The target is a DUF3846 domain-containing protein from Bifidobacterium, with this sequence: MNGTINILAIKPGEQPERLTIDNTLEAKQKLVGGYIEAFGLMDGACIYCNEEGKIDGMPLNRGITMNDATGEDGDELVEIMAGTFIICGFNPDSGEDTSLTPQQAEYWMRRFHEPETFVQTMDGSIHAIPIR

The starting design is a minibinder of 71 residues: MRPLTEHAERGIEVLQRIAREFPNARDVALELIREIRENGDDRDRDELRYYLIRRLRGHIPPGKTFKIRLD

Here is the predicted structure of the unmutated complex.
């Protein structure tokens, strides 16, 4: 038996990919290409991303909205992911990473299905635009 | 008195900030500070960060990036 989890990996410009990985720091670091940073999503999901992705100039990947993060209404961006990020579940009592449930995996596959590009308006705000 | 690595000392500073900023994480953050001070910590920076993320994220409101910078 090994400790594996079922996750999504989302690369810039690509549709999400279902992966089964070892539930280890090393496996997650390899996917994001560096040191990890965590960002909480609604309903017990969590993003791991590259801590230095924007500083290192990695491609912008997907915008994260208020609804993604909290479940509340709102399409405003609260975060922009640069480089590859992954989505896994977590146990809120222990804090340990878990597999996504089939329902979580289906939801996030659909949510991030379309790659995005980003435009900045004159007031400095940034908007995610799906690439069709 | 226990000498700590630079990143373990930064871990304590981060935990102190989390305890002030997030009331629901306060007790866990203080417990973690006590563990590090009393037992020392020999994990490398990335392992310590990963541990702290896992211990704290259930107590941080969803949608918040809580950055654990130990560098």
């Amino acid at each position: 038996m090994n400790g594996t989890i079922n996750i999504l990996a989302i690369k810039p410009g690509e549709q999400p990919e279902r992966l089964t990985i070892d539930n280890t720091l090393e496996a997650k670091q390899k996917l994001v290409g560096g040191y990890i940073e965590a960002f909480g999503l609604m309903d017990g999901a969590c993003i791991y991303c590259n801590e230095e992705g924007k500083i290192d100039g990695m491609p912008l990947n997907r915008g994260i909205t208020m609804n993604d993060a909290t479940g509340e209404d709102g399409d405003e961006l609260v975060e922009i992911m640069a480089g590859t990020f992954i989505i896994c579940g977590f146990n809120p009592d222990s804090g340990e990473d878990t597999s996504l449930t089939p329902q979580q995996a289906e939801y996030w596959m659909r949510r991030f299905h379309e790659p995005e590009t980003f435009v900045q308006t004159m007031d400095g705000s940034i908007h995610a635009i799906p690439i069709r | 008195m226990r000498p700590l690595t630079e990143h373990a000392e930064r871990g304590i500073e981060v935990l102190q900030r989390i305890a002030r900023e997030f009331p629901n994480a306060r007790d866990v953050a203080l417990e973690l500070i006590r563990e590090i001070r009393e037992n020392g910590d020999d994990r490398d920076r990335d392992e310590l960060r990963y541990y702290l993320i896992r211990r704290l994220r259930g107590h941080i409101p969803p949608g918040k990036t809580f950055k654990i910078r130990l560098d």

The site combines hydrophobic target residues, including Leu25, Ile36 and Phe90, with the acidic Glu37, Glu51, Glu96 and Asp97. The binder lays its third helix across this surface, and the loop that follows runs past the target strand carrying Glu37. All structures here are computed, and every statement about binding is a prediction from a modeled interface rather than a measurement.

## Candidate 1: H59Y

Binder His59, in the third helix, has no steady contact with the target. The model suggests that H59Y raises affinity. The tyrosine only grazes target Pro92, but binder Arg49 gains a hydrogen bond to the backbone of target Ile36, and binder Pro62 settles against target Thr70. Binder Ile53 and Gly63 lose contacts, so the benefit may come from a shift in how the binder sits. H59Y is carried forward.

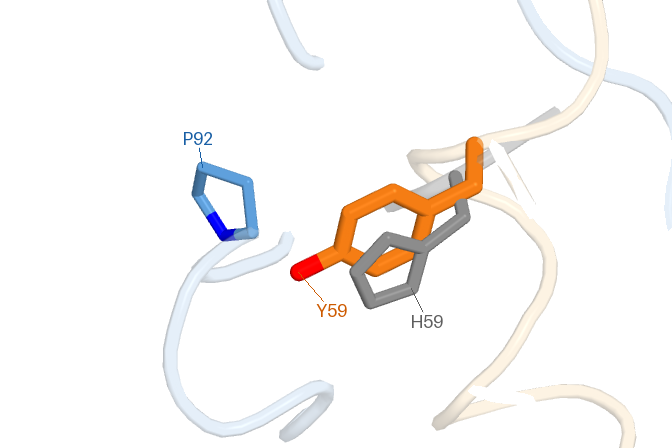
H59Y beside target Pro92, with the old side chain in gray, the new one in orange and the target in blue. Only one of the repeated predictions is pictured each time, with dashes for its possible hydrogen bonds; the text counts only contacts that most of the models share.

## Candidate 2: G58F

Binder Gly58 makes only glancing contact with target Phe90. The computed reading of G58F is probably no real difference in affinity. The new ring rests against Phe90, but binder Asp46 loses its packing with target Tyr35, which may offset the gain. The substitution is set aside.

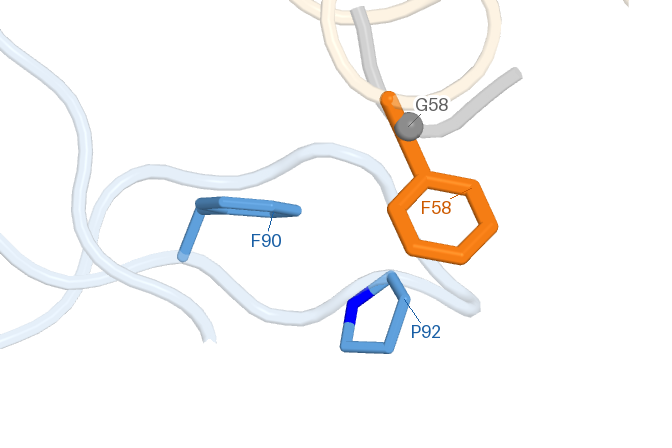
G58F with target Phe90 and Pro92.

## Candidate 3: Y50V+Y59V

Binder Tyr50 lies against target Leu25 and Ile36 and hydrogen-bonds to Lys28 and Asp97, while binder Tyr59 brushes target Pro92. After Y50V+Y59V, predicted affinity is far lower, and the model cannot place the binder reliably. Valine lacks tyrosine's reach and hydroxyl. The well-connected Tyr50 is the likelier loss, although the two effects are not separated. Both tyrosines stay.

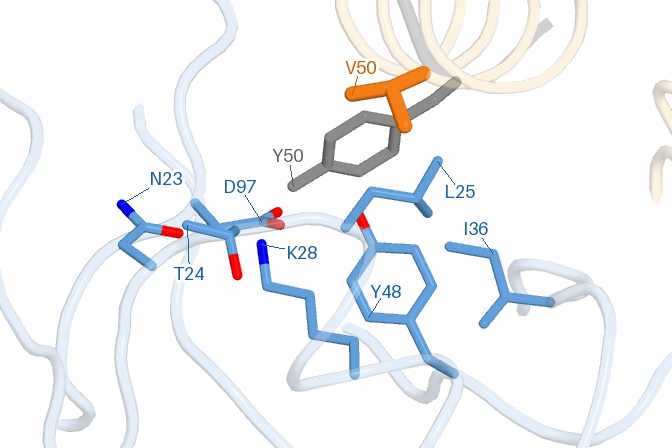
Y50V among target Leu25, Lys28, Ile36, Tyr48 and Asp97.

## Candidate 4: R20E+P62F

Binder Arg20, in the first helix, has no steady target partner, and loop residue Pro62 touches target Thr70. The model suggests that R20E+P62F leaves affinity about where it was. Glu20 likewise finds no partner, while Phe62 reaches target Ala69 as well as Thr70. The extra contact appears to be worth little, unless the charge reversal masks it. Neither substitution is kept.

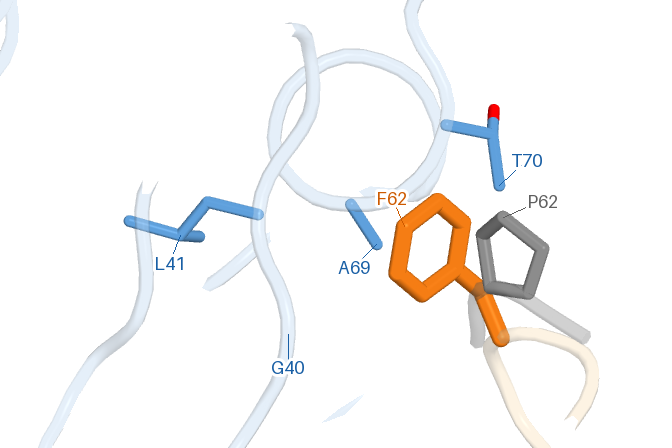
P62F near target Gly40, Leu41, Ala69 and Thr70.

## Candidate 5: R57V

From the third helix, binder Arg57 forms a salt bridge with target Asp97, hydrogen-bonds to Tyr48 and the Gly95 backbone, and leans on Phe90. The prediction for R57V is a probable loss of affinity. Valine packs with target Ala38, Phe39, Cys46 and Phe90, while binder Arg54 trades its salt bridge with target Glu96 for contacts with Gly95. Hydrophobic packing apparently cannot repay the lost polar network, and Arg57 stays.

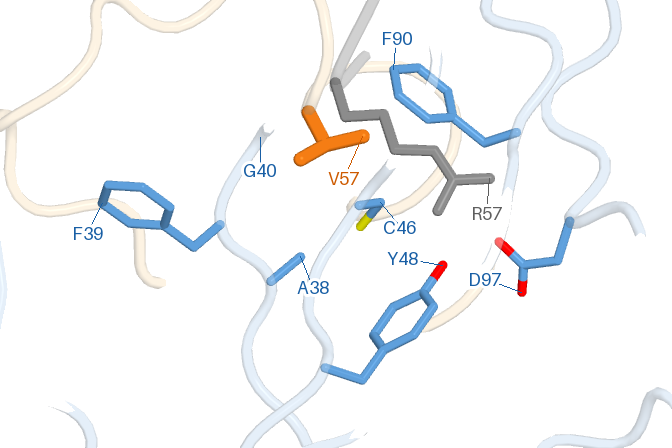
R57V among target Ala38, Phe39, Cys46, Tyr48, Phe90 and Asp97.

## Candidate 6: D46L+Y50D

In the same helix, binder Asp46 rests on target Tyr35, and binder Tyr50 links target Leu25, Lys28, Ile36 and Asp97. After D46L+Y50D, modeled affinity is far lower, with no dependable binding geometry. Aspartate at position 50 would remove the ring and bring a negative charge toward target Asp97. Suspicion again falls on losing Tyr50, though D46L may contribute. The pair is discarded.

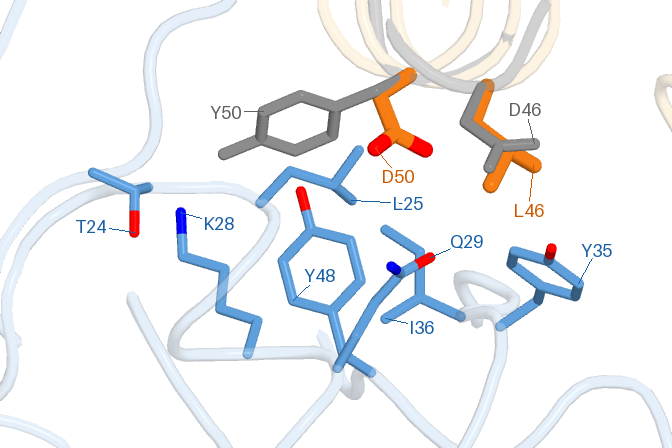
D46L+Y50D laid onto the earlier design's pose, with target Leu25, Lys28, Gln29, Tyr35 and Ile36.

## Candidate 7: G58F+T65I

In the best design so far, Gly58 skims target Phe90, and binder loop residue Thr65 has no steady contact. The model suggests that G58F+T65I increases affinity. Phe58 packs against target Phe90 and Pro92, and Ile65 against target Glu37, Phe39 and Glu79. Because G58F alone makes no clear difference, the gain probably comes from T65I, by itself or together with Phe58. Isoleucine can cover both an aromatic ring and the nonpolar stems of glutamates. Both substitutions are carried forward.

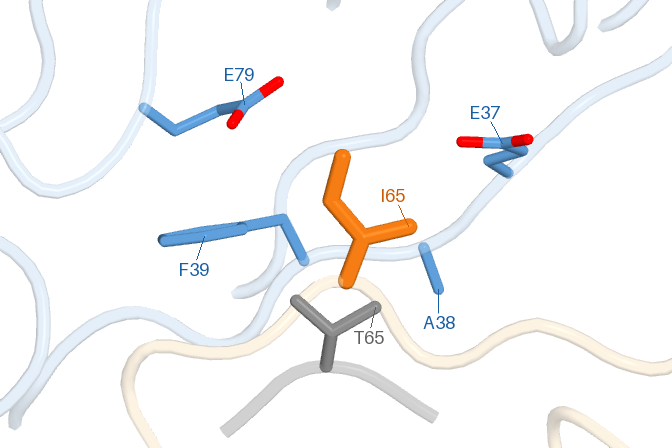
T65I with target Glu37, Ala38, Phe39 and Glu79.

## Candidate 8: P62I+I65L

Binder Pro62 sits against target Thr70, and binder Ile65 against target Glu37, Phe39 and Glu79. The computed reading of P62I+I65L is probably a large loss of affinity. Ile62 meets target Gly40 and Ala69 instead, Leu65 merely grazes target Ala38, and binder Phe66 gains packing there. The loop seems to move off its former contacts, but neither substitution can be blamed alone. Neither is kept.

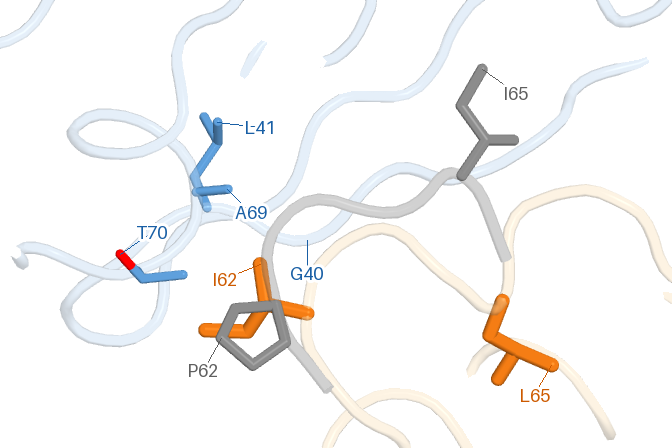
P62I+I65L, with the old binder laid onto the new pose, near target Gly40, Leu41, Ala69 and Thr70.

## Candidate 9: K64E

Binder Lys64, in the loop, lightly touches target Ala38, Phe39 and Gly40. After K64E, predicted affinity is far lower. Glu64 has no steady contact, and binder Ile65 slips from target Phe39 to Ala38. These small changes hardly explain so large an effect, but reversing a positive charge near an acidic surface plausibly does. Lys64 stays.

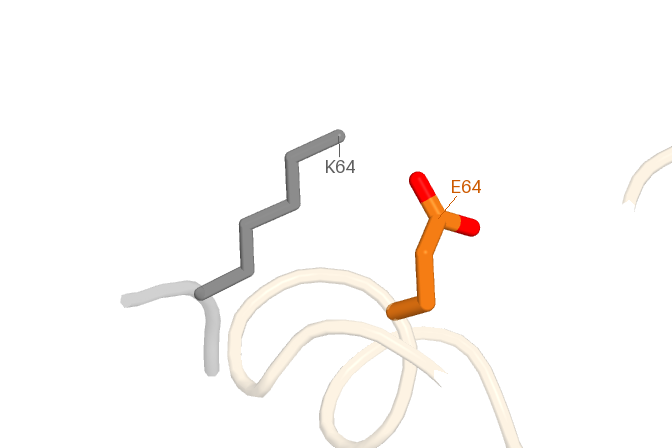
K64E, with the old binder laid onto the new pose and no target residue close enough to draw.

## Candidate 10: F58P

Binder Phe58, near the end of the third helix, covers target Phe90 and Pro92. The model suggests that F58P lowers affinity. Proline touches target Pro92 and Gly95 but gives up Phe90. It also restricts the backbone and lacks an amide hydrogen, which may strain the helix. Phe58 is retained.

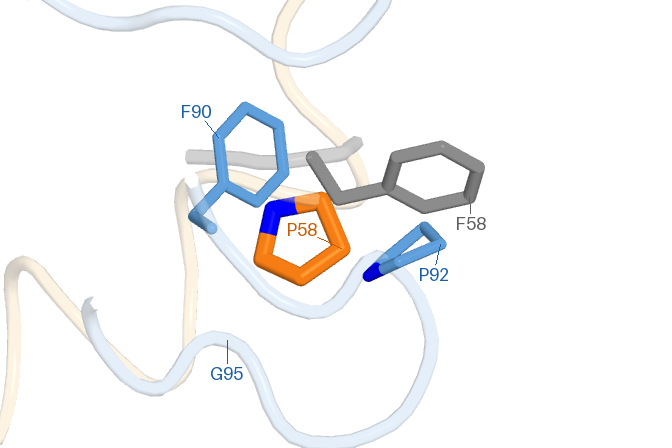
F58P with target Phe90, Pro92 and Gly95.

## Candidate 11: F58I

The starting point is again binder Phe58 against target Phe90 and Pro92. The prediction for F58I is a probable loss of affinity. Isoleucine touches the same two residues, so the contacts alone do not explain the result. Since glycine earlier does about as well as phenylalanine, the trouble may be a β-branched side chain fitting poorly in this turn of helix. F58I is dropped.

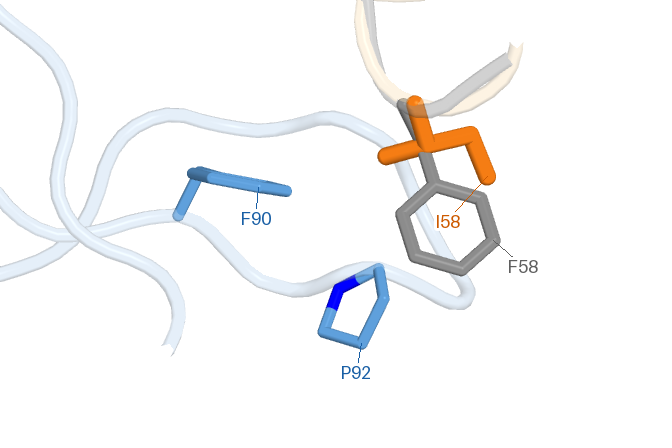
F58I beside target Phe90 and Pro92.

## Candidate 12: E47W

Binder Glu47, in the third helix, lies against target Leu25. After E47W, computed affinity is far lower. Despite its size, tryptophan scarcely reaches Leu25, while binder Arg57 adds contact with target Cys46. The bulky ring may fit poorly, but the contacts leave the size of the loss unexplained. Glu47 stays.

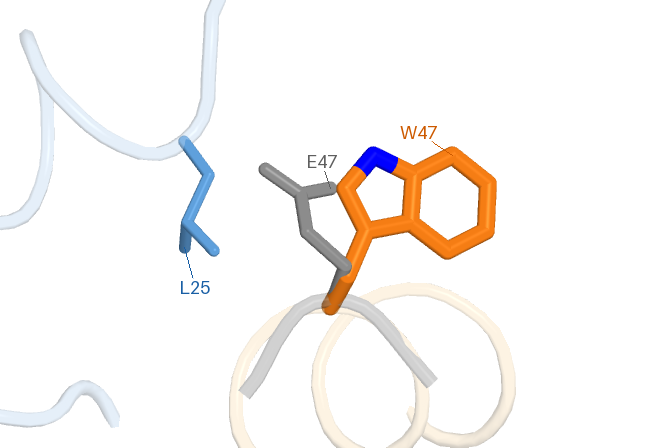
E47W beside target Leu25.

## Candidate 13: I65Q

Binder Ile65 nestles among target Glu37, Phe39 and Glu79. The model suggests that I65Q leaves affinity lower than before. Glutamine hydrogen-bonds to Glu79 but loses the packing, and binder Glu47 parts from target Leu25. A neutral hydrogen bond, competing with water, is probably poor compensation for that close fit. Ile65 is retained.

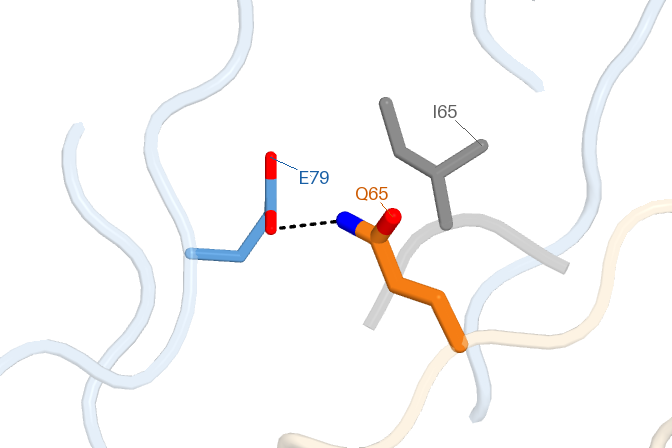
I65Q near target Glu79, with the old binder laid onto the new pose.

## Candidate 14: K67N

In the best design so far, loop residue Lys67 rests on target Glu37 without a steady salt bridge. The computed reading of K67N is probably a large gain in affinity. Asparagine keeps the packing and hydrogen-bonds to target Glu37 and Glu51. Farther away, binder Asp46 gains contact with target Leu25 and a hydrogen bond to Gln29. The short amide likely positions its donors better than a long, flexible lysine, even at the cost of a positive charge. K67N is carried forward.

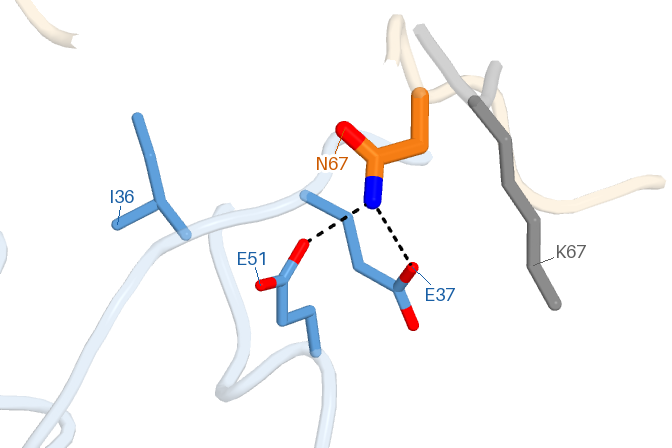
K67N with target Ile36, Glu37 and Glu51.

## Candidate 15: N67M

Binder Asn67 hydrogen-bonds to target Glu37 and Glu51. After N67M, predicted affinity is far lower. Methionine still lies against Glu37, but the hydrogen bonds vanish, as do the new contacts of binder Asp46. Like lysine before it, methionine supplies only packing, which supports the inference that well-placed hydrogen bonds matter here. Asn67 stays.

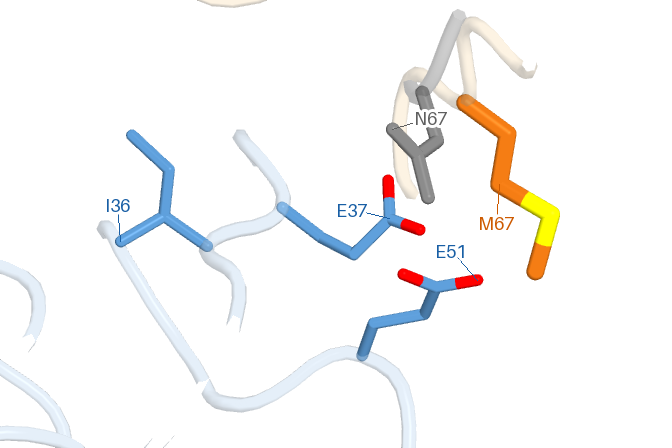
N67M with target Ile36, Glu37 and Glu51.

## Candidate 16: F66W

Binder Phe66 joins the loop to target Ala38 through a hydrogen bond between their backbones. The model suggests that F66W lowers affinity sharply. Tryptophan packs against Ala38 without that bond. Binder Pro62 shifts from target Thr70 to Gly40 and Ala69, and binder Asp46 loses target Leu25 and Gln29. The larger ring probably pushes the backbones out of alignment, and Phe66 is retained.

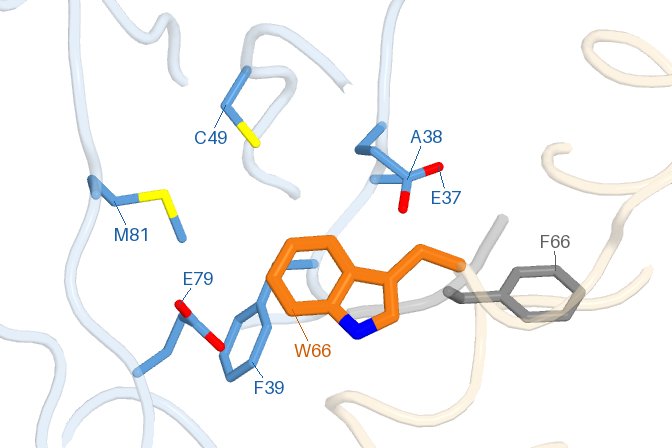
F66W among target Glu37, Ala38, Phe39, Cys49, Glu79 and Met81.

## Candidate 17: I65R

Binder Ile65 offers a nonpolar surface to target Glu37, Phe39 and Glu79. The prediction for I65R is probably no real difference in affinity. Arginine packs against both glutamates, forms salt bridges with them and hydrogen-bonds to the backbone of target Ile80. However, it leaves Phe39 and approaches the positive target Lys54, while binder Asn67 loses its bond to Glu37. Gains and costs appear to cancel, and Ile65 stays.

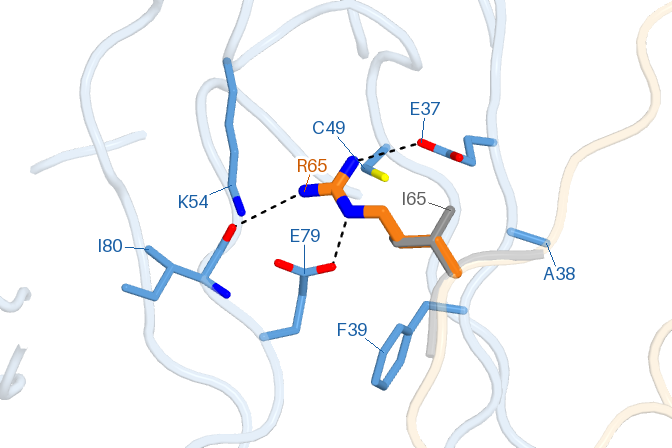
I65R among target Glu37, Phe39, Lys54, Glu79 and Ile80.

## Candidate 18: R57M

Binder Arg57 makes polar contacts with target Tyr48, Gly95 and Asp97 while resting on Phe90. After R57M, modeled affinity is lower. Methionine packs with target Ala38, Cys46 and Phe90 but replaces none of those polar contacts, and binder Asp46 and Phe58 also lose partners. As with valine, the missing guanidinium group is the likely cause. Arg57 is retained.

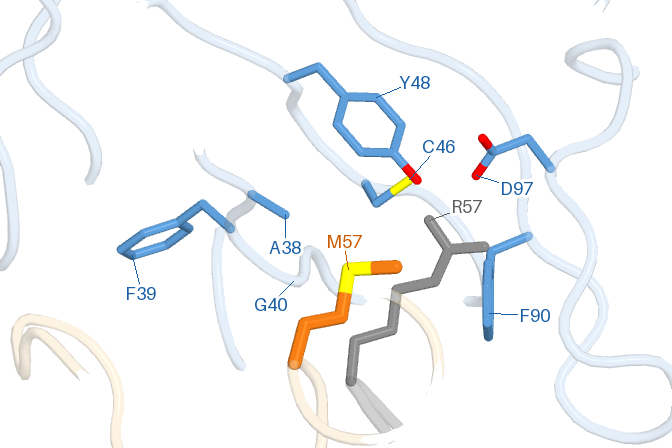
R57M among target Ala38, Cys46, Tyr48, Phe90 and Asp97.

## The final design and what the target favors

The best design overall is candidate 14, which carries G58F+H59Y+T65I+K67N and has this sequence: MRPLTEHAERGIEVLQRIAREFPNARDVALELIREIRENGDDRDRDELRYYLIRRLRFYIPPGKIFNIRLD

Its interface is modeled with confidence, and it is predicted to bind far better than the starting design.

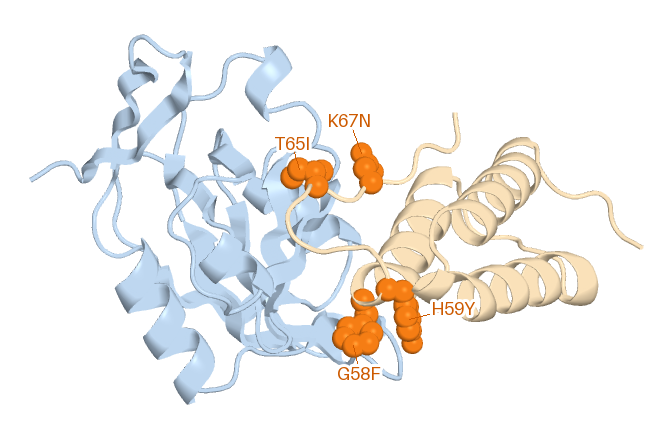
The whole final complex, with the target in pale blue, the binder in pale orange and the side chains that differ from the start as orange spheres.

In the binder's third helix, the predictions favor side chains that both pack and make polar bonds. Arg57 engages target Tyr48, Phe90, Gly95 and Asp97, and outperforms both hydrophobic replacements. Binder Tyr50 appears to serve similarly at target Leu25, Lys28, Ile36 and Asp97, although it is never changed alone. Glutamate is preferred to tryptophan at binder position 47, phenylalanine to proline or isoleucine at 58, and tyrosine to histidine at 59.

In the binder's loop, the predictions favor a short hydrogen-bonding amide at 67, facing target Glu37 and Glu51, and phenylalanine at 66, with its backbone bonded to target Ala38. Position 65 does best with a side chain that packs against target Glu37 and Glu79, as isoleucine and arginine both do. The changes to avoid are a negative charge at 64, tryptophan at 66, and any trade of the polar bonds at 57 or 67 for hydrophobic contact alone.